Editing a minibinder against ribosomal protein uL14

The target is large ribosomal subunit protein uL14 from Petrotoga mobilis.

Target sequence: MVQLESKIRVADNSGAKVLRVIKVLGGFHKSKGTVGDTVVCSVREAIPHTDLKKGQVVQAVIVRTKKEIRRKDGTYIRFDDNAAVLIDKNKLPLGTRVFGPVAREVREKGYAKIASLAKEVW

Starting binder sequence: SSEEEQIRKKIERIRELMEEIEENMEFRRKKLAKLEAAGPSEENEEKIENLRFMLEILEEVFADWEEELAELEQ

In silico complex, binder last:
Amino acid sequence: MVQLESKIRVADNSGAKVLRVIKVLGGFHKSKGTVGDTVVCSVREAIPHTDLKKGQVVQAVIVRTKKEIRRKDGTYIRFDDNAAVLIDKNKLPLGTRVFGPVAREVREKGYAKIASLAKEVW
Amino acid sequence: SSEEEQIRKKIERIRELMEEIEENMEFRRKKLAKLEAAGPSEENEEKIENLRFMLEILEEVFADWEEELAELEQ
């Protein structure tokens, strides 16, 4: 689960490295997000000399969580980190590469390009 | 009481978040105004569209926090 003020690792080559969650989108009182959910974040760390800077607000999709994800068949899966990929208005990644595995819920929520760029989908 | 203090702290954090969001909106509004004044071009139109899209999201997020704050202050 990812919630307000969570720090999330960026799993792409957009230039951002660490995000801090400002809001989990998808409902008025929504306070926690999981894989496939969209978040609004501030950039907390970025690679020097890139277009993205500390303090800039961005939109991202959660691709991994440390907290277990219960699948409809009753199985559970979890990842080693909390990670997200920066996105644009069309659900496309801002970067060109996605690092590490991506939860299949990301594809199911309409982020097909991000899932296709991932080497593994879990 | 302890519950009243926790609510007061939550209100303070929401106000801090809203201030951060407002600063980001103002930055984008100023940039948008400069691009609109510079006149149309294909490059400027794409930048304008991206700024407007992000401003719309930020305005909705700000309004959501305003409503949450209003509920807590009752």

All structures and effects described here come from computation, not from experimental measurement.

The first round makes Arg13Ala + Met54Ile + Glu68Met in the binder. Arg13, on helix 1, forms a salt bridge with target Glu5. On helix 2, Met54 rests against target Val57 and Val58, and Glu68 hydrogen-bonds to target His29. The modelled interface deteriorates sharply, and the starting design remains the incumbent, the best so far. The variant cannot be placed reliably on the target, so there are no contacts to show which edit is responsible.

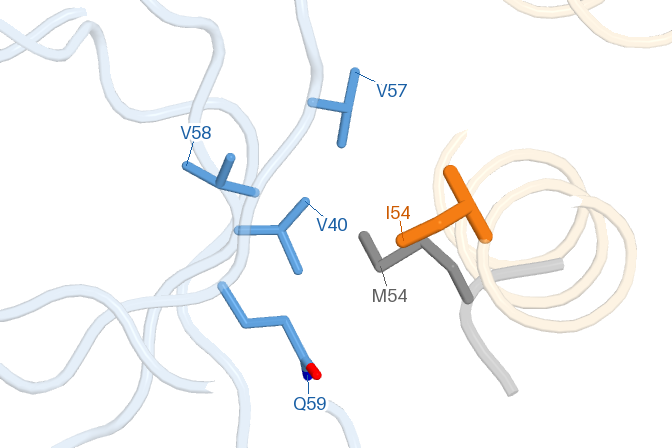
Met54Ile near target Val40, Val57, Val58 and Gln59, with the old side chain gray, the new one orange and target residues blue. The close-ups each come from a single predicted structure, whose polar contacts are dashed; only those that persist from model to model count as bonds in the text.

Round two tries Phe53Leu on helix 2, where the ring lies against target Lys89. The edit is predicted to be deleterious and is dropped. Again no dependable binding arrangement emerges. A flat ring may cover the hydrocarbon stem of lysine better than leucine can.

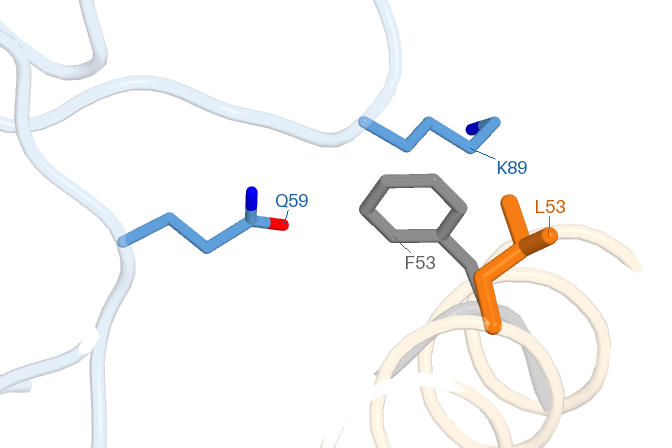
Phe53Leu beside target Gln59 and Lys89.

Next, Ile57Leu changes a helix 2 residue that only grazes target Val40 and Gln59. The result is a large predicted gain, and this design becomes the incumbent. Leu57 packs against target Leu25, Val40 and Gln59. Binder Phe53 also reaches target Gln59, while binder Met54 loses its packing with target Val57 and Val58. Leucine and isoleucine are isomers, so shape is the likely explanation: branching farther from the backbone seems to put the methyl groups within reach of this largely nonpolar patch.

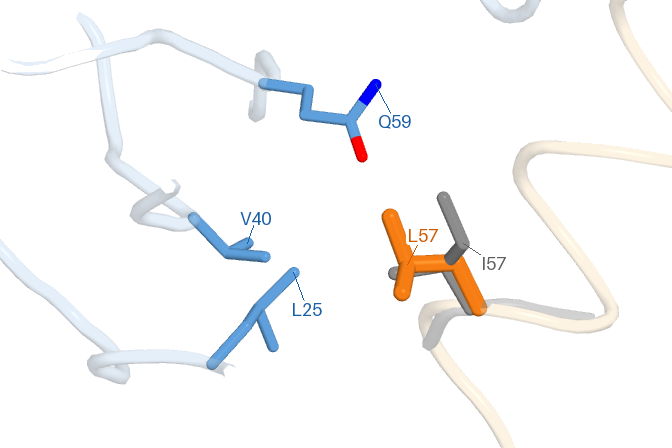
Ile57Leu among target Leu25, Val40 and Gln59.

Round four combines Ile21Met + Val61Tyr. Ile21 on helix 1 touches target Ile22, and Val61 on helix 2 touches target Lys23. The pair is predicted to bind much more weakly and is set aside. With no trustworthy model of the complex, crowding by the bulky tyrosine is only a guess, and the methionine may also contribute.

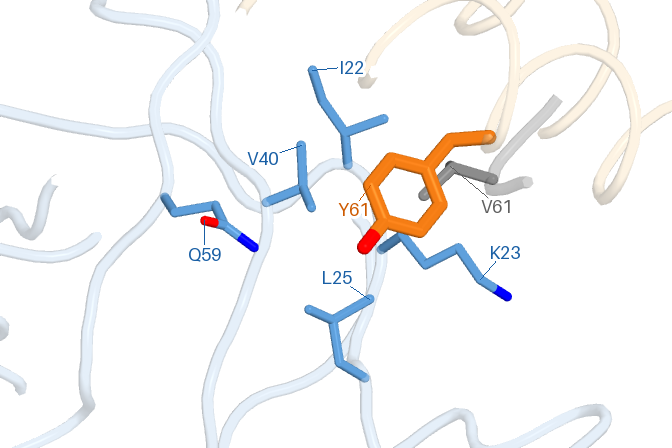
Val61Tyr with target Ile22, Lys23, Leu25, Val40 and Gln59.

Arg13Val + Glu20Ser then replaces two charged residues on helix 1. In the incumbent, Arg13 pairs with target Glu5, while Glu20 hydrogen-bonds to target Ser42 and forms a salt bridge with target Arg44. A large predicted loss follows, and neither edit is kept. Val13 still touches target Glu5, Ser20 has no lasting partner, and binder Leu58 gains contact with target Val57. Serine may be too short to reach the target, though the two effects cannot be separated.

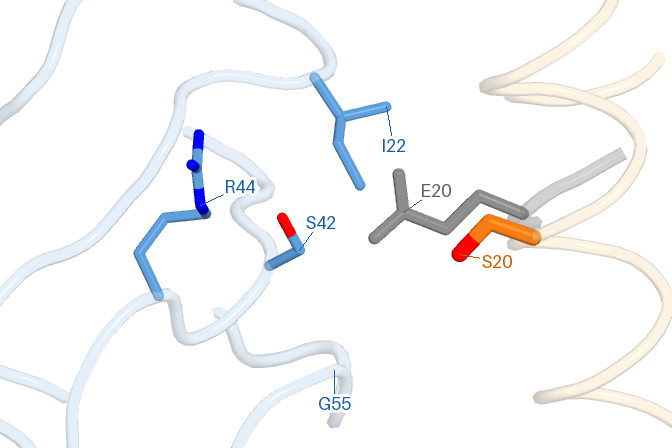
Glu20Ser facing target Ile22, Ser42, Arg44 and Gly55.

Round six makes Leu17Met + Asn50Glu + Trp65Phe. Leu17 on helix 1 contacts target Leu4 and Ile22. On helix 2, Asn50 hydrogen-bonds to target Lys89, and Trp65 lies against target Leu4 and Lys23 while hydrogen-bonding to the backbone of target Ile22. The modelled interface improves, and all three edits enter the incumbent. Met17 and Phe65 both settle against target Ile22, and Glu50 lies along target Asp88 and Lys89, bonding to the latter's backbone. Binder Asn24 and Glu68 add packing with target Gln56 and His29, respectively. Nonpolar cover for target Ile22 or the longer reach of glutamate could explain the gain, but no single edit can claim it.

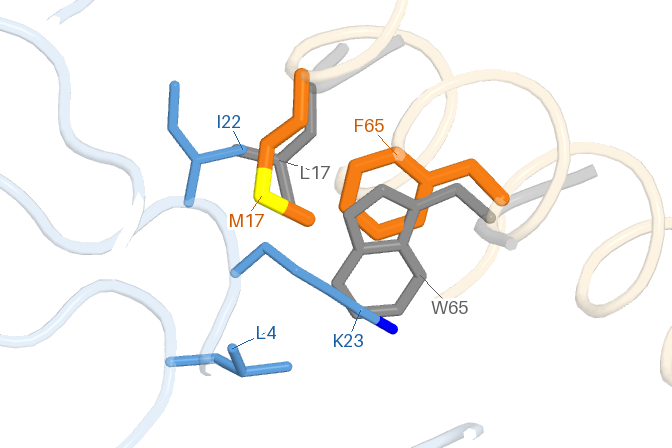
Trp65Phe and Leu17Met around target Leu4, Ile22 and Lys23.

Phe27Arg, in round seven, alters a helix 1 residue with no persistent target contact. It is predicted to be neutral, so the incumbent stands. Arg27 merely brushes target Gly55, suggesting that this position is too peripheral for even a marked change of chemistry to matter.

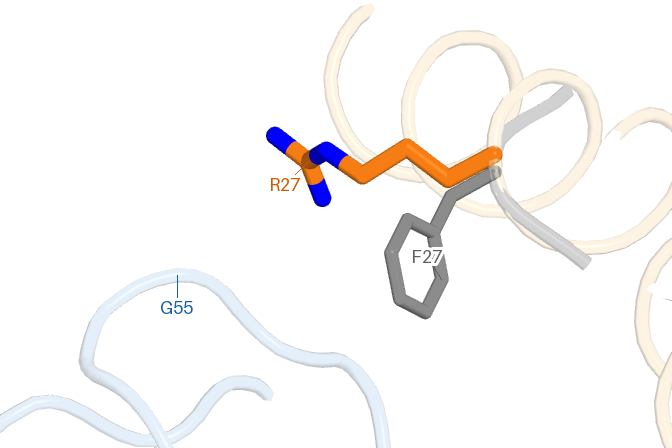
Phe27Arg near target Gly55.

Round eight tries Met17Leu + Glu20Pro + Phe53His. Met17 contacts target Ile22, Glu20 pairs with target Arg44, and Phe53 rests on target Gln59 and Lys89. Predicted binding is about the same, and the edits are not adopted. Leu17 and Pro20 both touch target Ile22, while His53 stays against target Lys89 and hydrogen-bonds to target Gln59. Binder Arg13 loses its packing with target Glu5. Proline usually strains a helix, so gains and costs may be cancelling here.

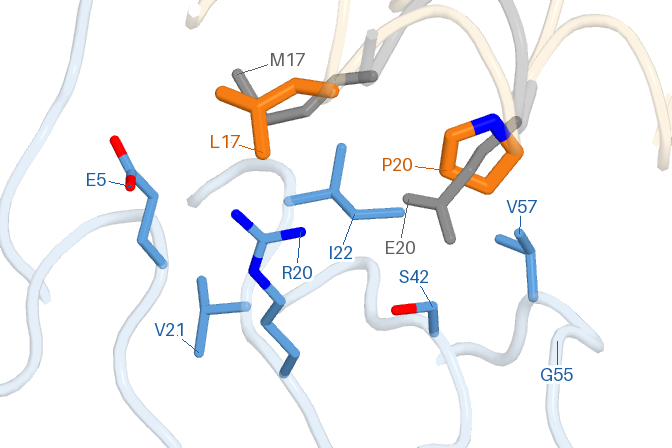
Glu20Pro and Met17Leu with target residues including Glu5, Arg20, Ile22 and Ser42.

Glu46Val + Glu49Arg + Leu58Lys edits three lightly engaged helix 2 residues. Both glutamates skim target Lys89, and Leu58 skims target Val40 and Val57. The combination is predicted to be strongly deleterious and is discarded. No reliable complex is obtained. Plausibly, the added positive charge repels target Lys89, or Lys58 is costly to bury beside the target's valines.

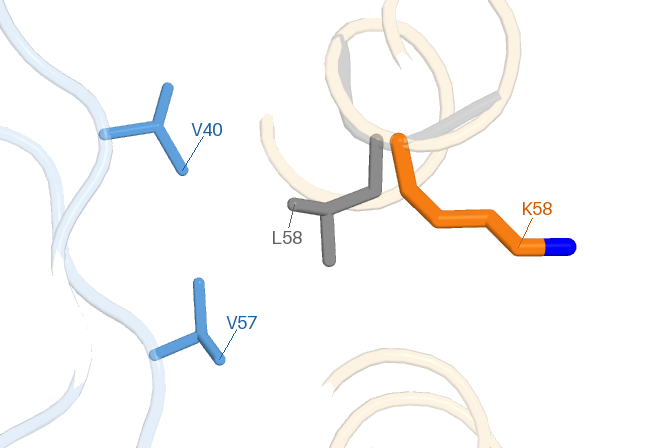
Leu58Lys, overlaid on the earlier design's pose, near target Val40 and Val57.

Round ten makes Leu57Ala, at the binder leucine that contacts target Leu25, Val40 and Gln59. The modelled interface deteriorates greatly, so leucine stays. Ala57 reaches only target Gln59. Binder Glu49, Phe53 and Met54 pick up contacts, while Arg13 and Asn24 lose some. Together with round three, this suggests that the patch at target Leu25 and Val40 needs both enough bulk and a suitable shape.

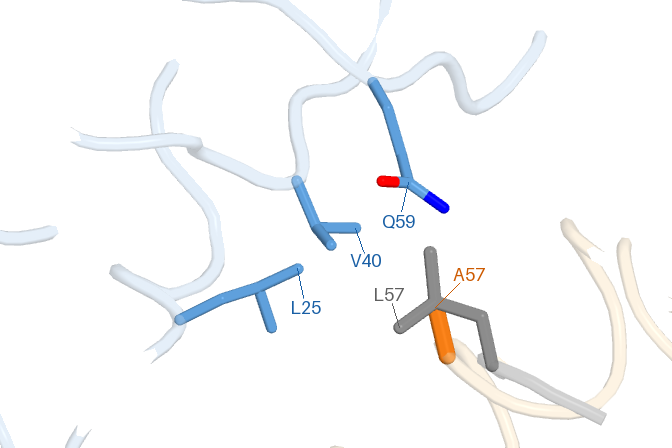
Leu57Ala opposite target Leu25, Val40 and Gln59.

Next comes Arg28Asp + Leu58Tyr. Arg28 on helix 1 hydrogen-bonds to the backbone of target Val57, and Leu58 lightly touches target Val40 and Val57. This variant is predicted to bind more weakly and is not kept. Tyr58 packs against target Val57, but Asp28 finds no steady partner and binder Asp64 leaves target Phe28. Aspartate is short and cannot donate arginine's hydrogen bond, a possible cause, although the bulk of tyrosine may matter too.

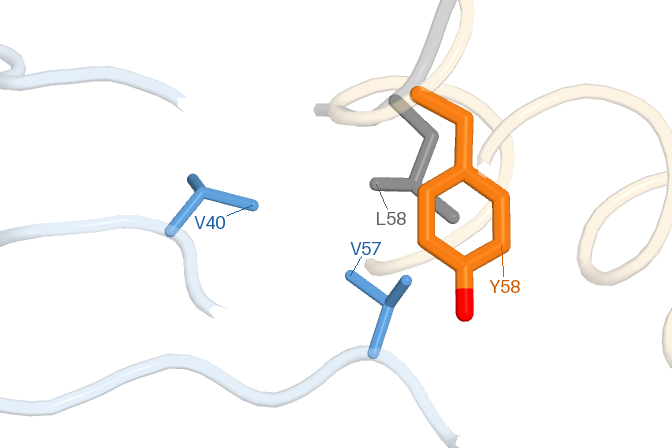
Leu58Tyr beside target Val40 and Val57.

Round twelve reverses a charge with Arg13Glu, where arginine both packs against target Glu5 and forms a salt bridge with it. The modelled interface is about as good as before, and the incumbent keeps arginine. Glu13 still lies against target Glu5 despite their like charges. The bridge apparently contributes little, as is common where water screens a charge pair.

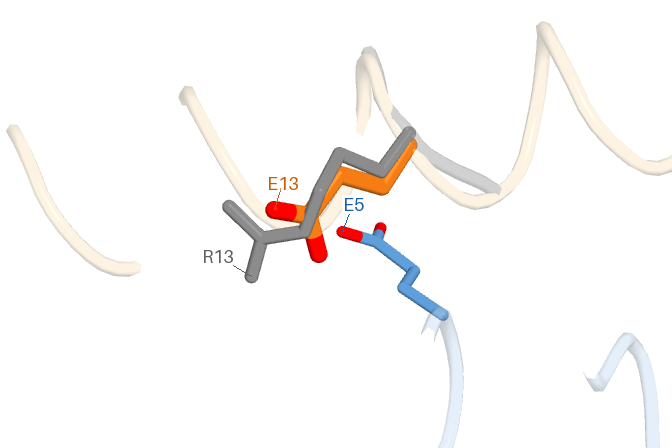
Arg13Glu next to target Glu5.

Ile21Met now appears alone, replacing the binder isoleucine that rests on target Ile22. The outcome is a predicted loss, and isoleucine is retained. Met21 touches the same residue, so the contacts do not explain the difference. The stiffer isoleucine may fit more snugly, or give up less freedom on binding.

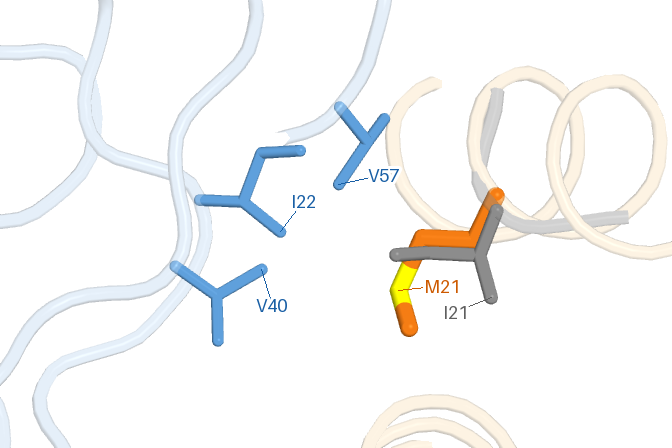
Ile21Met with target Ile22, Val40 and Val57.

Round fourteen makes Glu50Asp + Met54Asn. Glu50 lies along target Asp88 and Lys89 and bonds to the lysine's backbone, while Met54 grazes target Val57 and Gln59. Much weaker binding is predicted, leaving the incumbent in place. Asp50 gains a salt bridge with target Lys89 but loses the backbone bond and the contact with target Asp88. Asn54 only brushes target Gln59, and binder Phe53 and Asp64 lose packing with target Gln59 and Phe28, respectively. The shorter acid, the more polar residue at 54, or both may outweigh the new bridge.

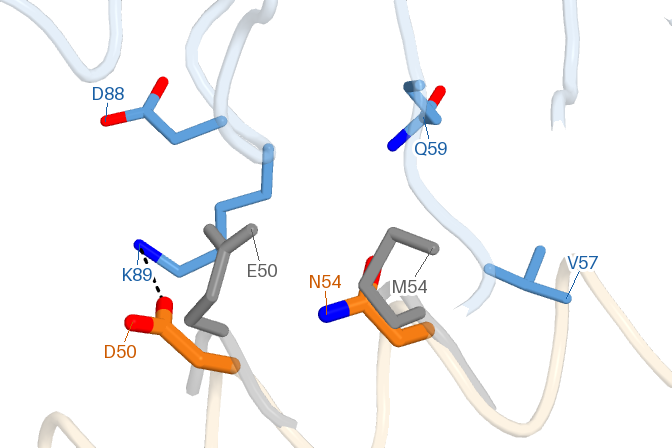
Glu50Asp and Met54Asn near target Val57, Gln59, Asp88 and Lys89.

Glu16Asp + Val61Ala follows. Glu16 on helix 1 just reaches target Arg20, and Val61 sits against target Lys23. The predicted loss is large, and both edits are dropped. Asp16 forms a salt bridge with target Arg20, and Ala61 still touches target Lys23. Some contacts appear elsewhere, but binder Asp64 and Glu67 come off target Phe28, and Glu50 comes off target Asp88. A smaller residue at 61 may let helix 2 shift, though this round does not isolate it.

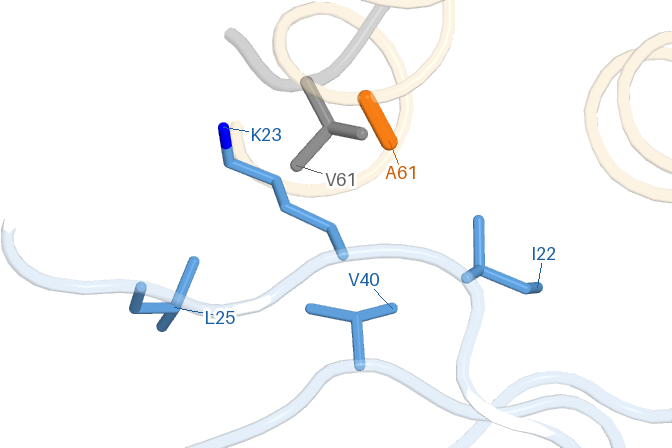
Val61Ala among target Ile22, Lys23, Leu25 and Val40.

Round sixteen tries Glu20Ile + Leu58Met. Glu20 has its salt bridge with target Arg44, and Leu58 makes glancing contact with target Val40 and Val57. The design is predicted to bind more tightly and becomes the incumbent. Ile20 lightly touches target Arg20, Ile22, Ser42 and Val57. Met58 packs against target Val57, and binder Met17 adds contact with target Glu5. Extra nonpolar cover over the target's strands seems to repay the lost bridge, with the credit belonging to the pair.

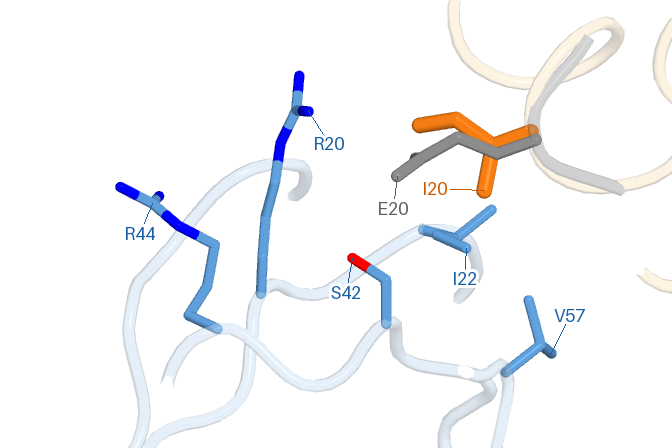
Glu20Ile facing target Arg20, Ile22, Ser42, Arg44 and Val57.

Round seventeen combines Gln6Ala + Arg13Glu + Phe53His. Gln6 on helix 1 has no regular target partner, Arg13 pairs with target Glu5, and Phe53 lies on target Gln59 and Lys89. The modelled interface deteriorates, and the incumbent holds. Neither Ala6 nor Glu13 keeps a steady contact, while His53 again hydrogen-bonds to target Gln59 and touches target Lys89. Two of these edits appeared in neutral rounds, so their effects may depend on the surrounding sequence, or Gln6Ala may carry a cost of its own.

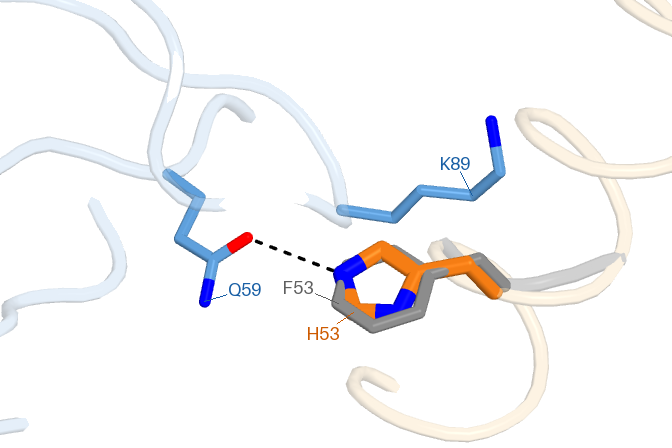
Phe53His beside target Gln59 and Lys89.

Val61Ala is then made by itself, at the binder valine against target Lys23. It is predicted to be strongly deleterious, and valine stays. Ala61 keeps that contact, but binder Ile21 loses its packing with target Val57. The bulk of valine may help seat both helices, and this edit could account for much of the loss in round fifteen.

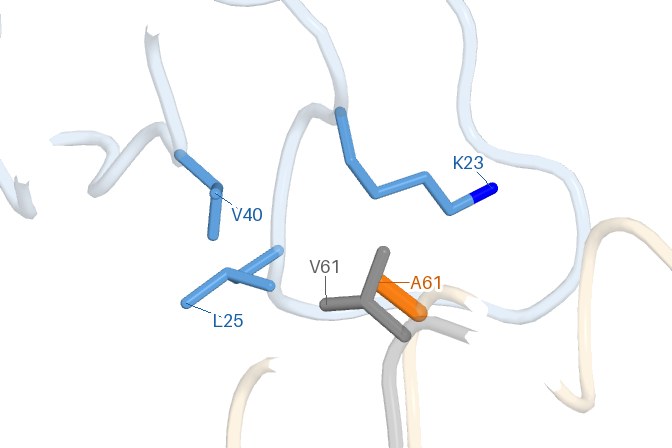
Val61Ala with target Lys23, Leu25 and Val40.

Round nineteen makes Phe65Tyr + Glu71Ser on helix 2. Phe65 rests on target Ile22 and Lys23, while Glu71 touches target Phe28 and hydrogen-bonds to target His29. The pair brings a predicted loss and is not adopted. Tyr65 trades its packing for a hydrogen bond to the backbone of target Ile22, and Ser71 has no stable contact. Binder Ile21 and Glu67 also part from target Val57 and Phe28, respectively. The new bond probably fails to repay the lost contacts, though either edit could be responsible.

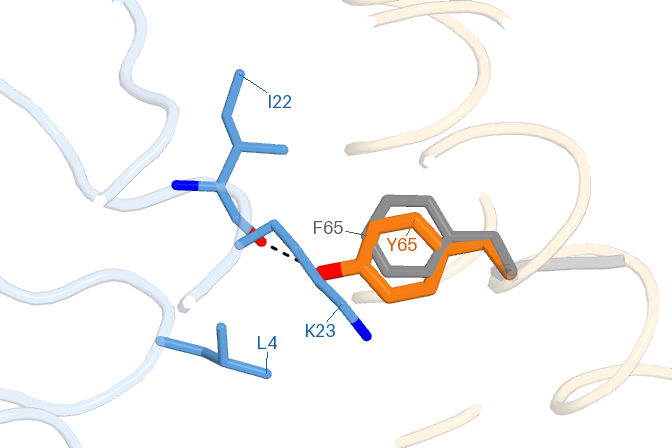
Phe65Tyr near target Leu4, Ile22 and Lys23.

The best design overall is the incumbent from round sixteen, carrying Leu17Met + Glu20Ile + Asn50Glu + Ile57Leu + Leu58Met + Trp65Phe. It is predicted to bind much more tightly than the starting design, and its interface is modelled with confidence.

Final binder sequence: SSEEEQIRKKIERIREMMEIIEENMEFRRKKLAKLEAAGPSEENEEKIEELRFMLELMEEVFADFEEELAELEQ

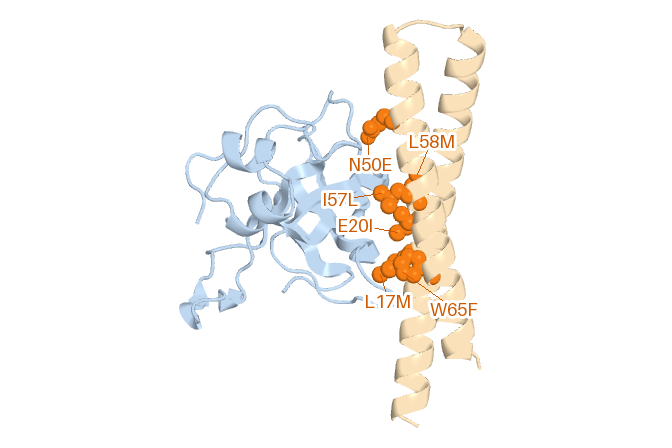
The whole final complex, with the target pale blue, the binder pale orange and side chains that differ from the start as orange spheres.

Against this target, the predictions favor well-fitted nonpolar side chains over the strands. Single edits give the clearest evidence: binder Leu57 against target Leu25, Val40 and Gln59, binder Val61 against target Lys23, binder Ile21 against target Ile22 and Val57, and binder Phe53 against target Gln59 and Lys89. The binder's Met17, Ile20, Met58 and Phe65 extend this surface, although their support comes from combined edits.

Around that core, the favored models have polar side chains that reach the target's backbone: binder Asn24 to target Gly55 and Val57, binder Arg28 to target Val57, and binder Glu50 to target Lys89. Binder Glu67 and Glu71 meet the target loop bearing Phe28 and His29, while binder positions 13 and 27 each tolerate a drastic single edit. The predictions argue against alanine at binder positions 57 and 61, isoleucine at 57, methionine at 21 and leucine at 53. More tentatively, they discourage adding positive charge at 49 and 58, or giving up close packing for a new salt bridge or hydrogen bond.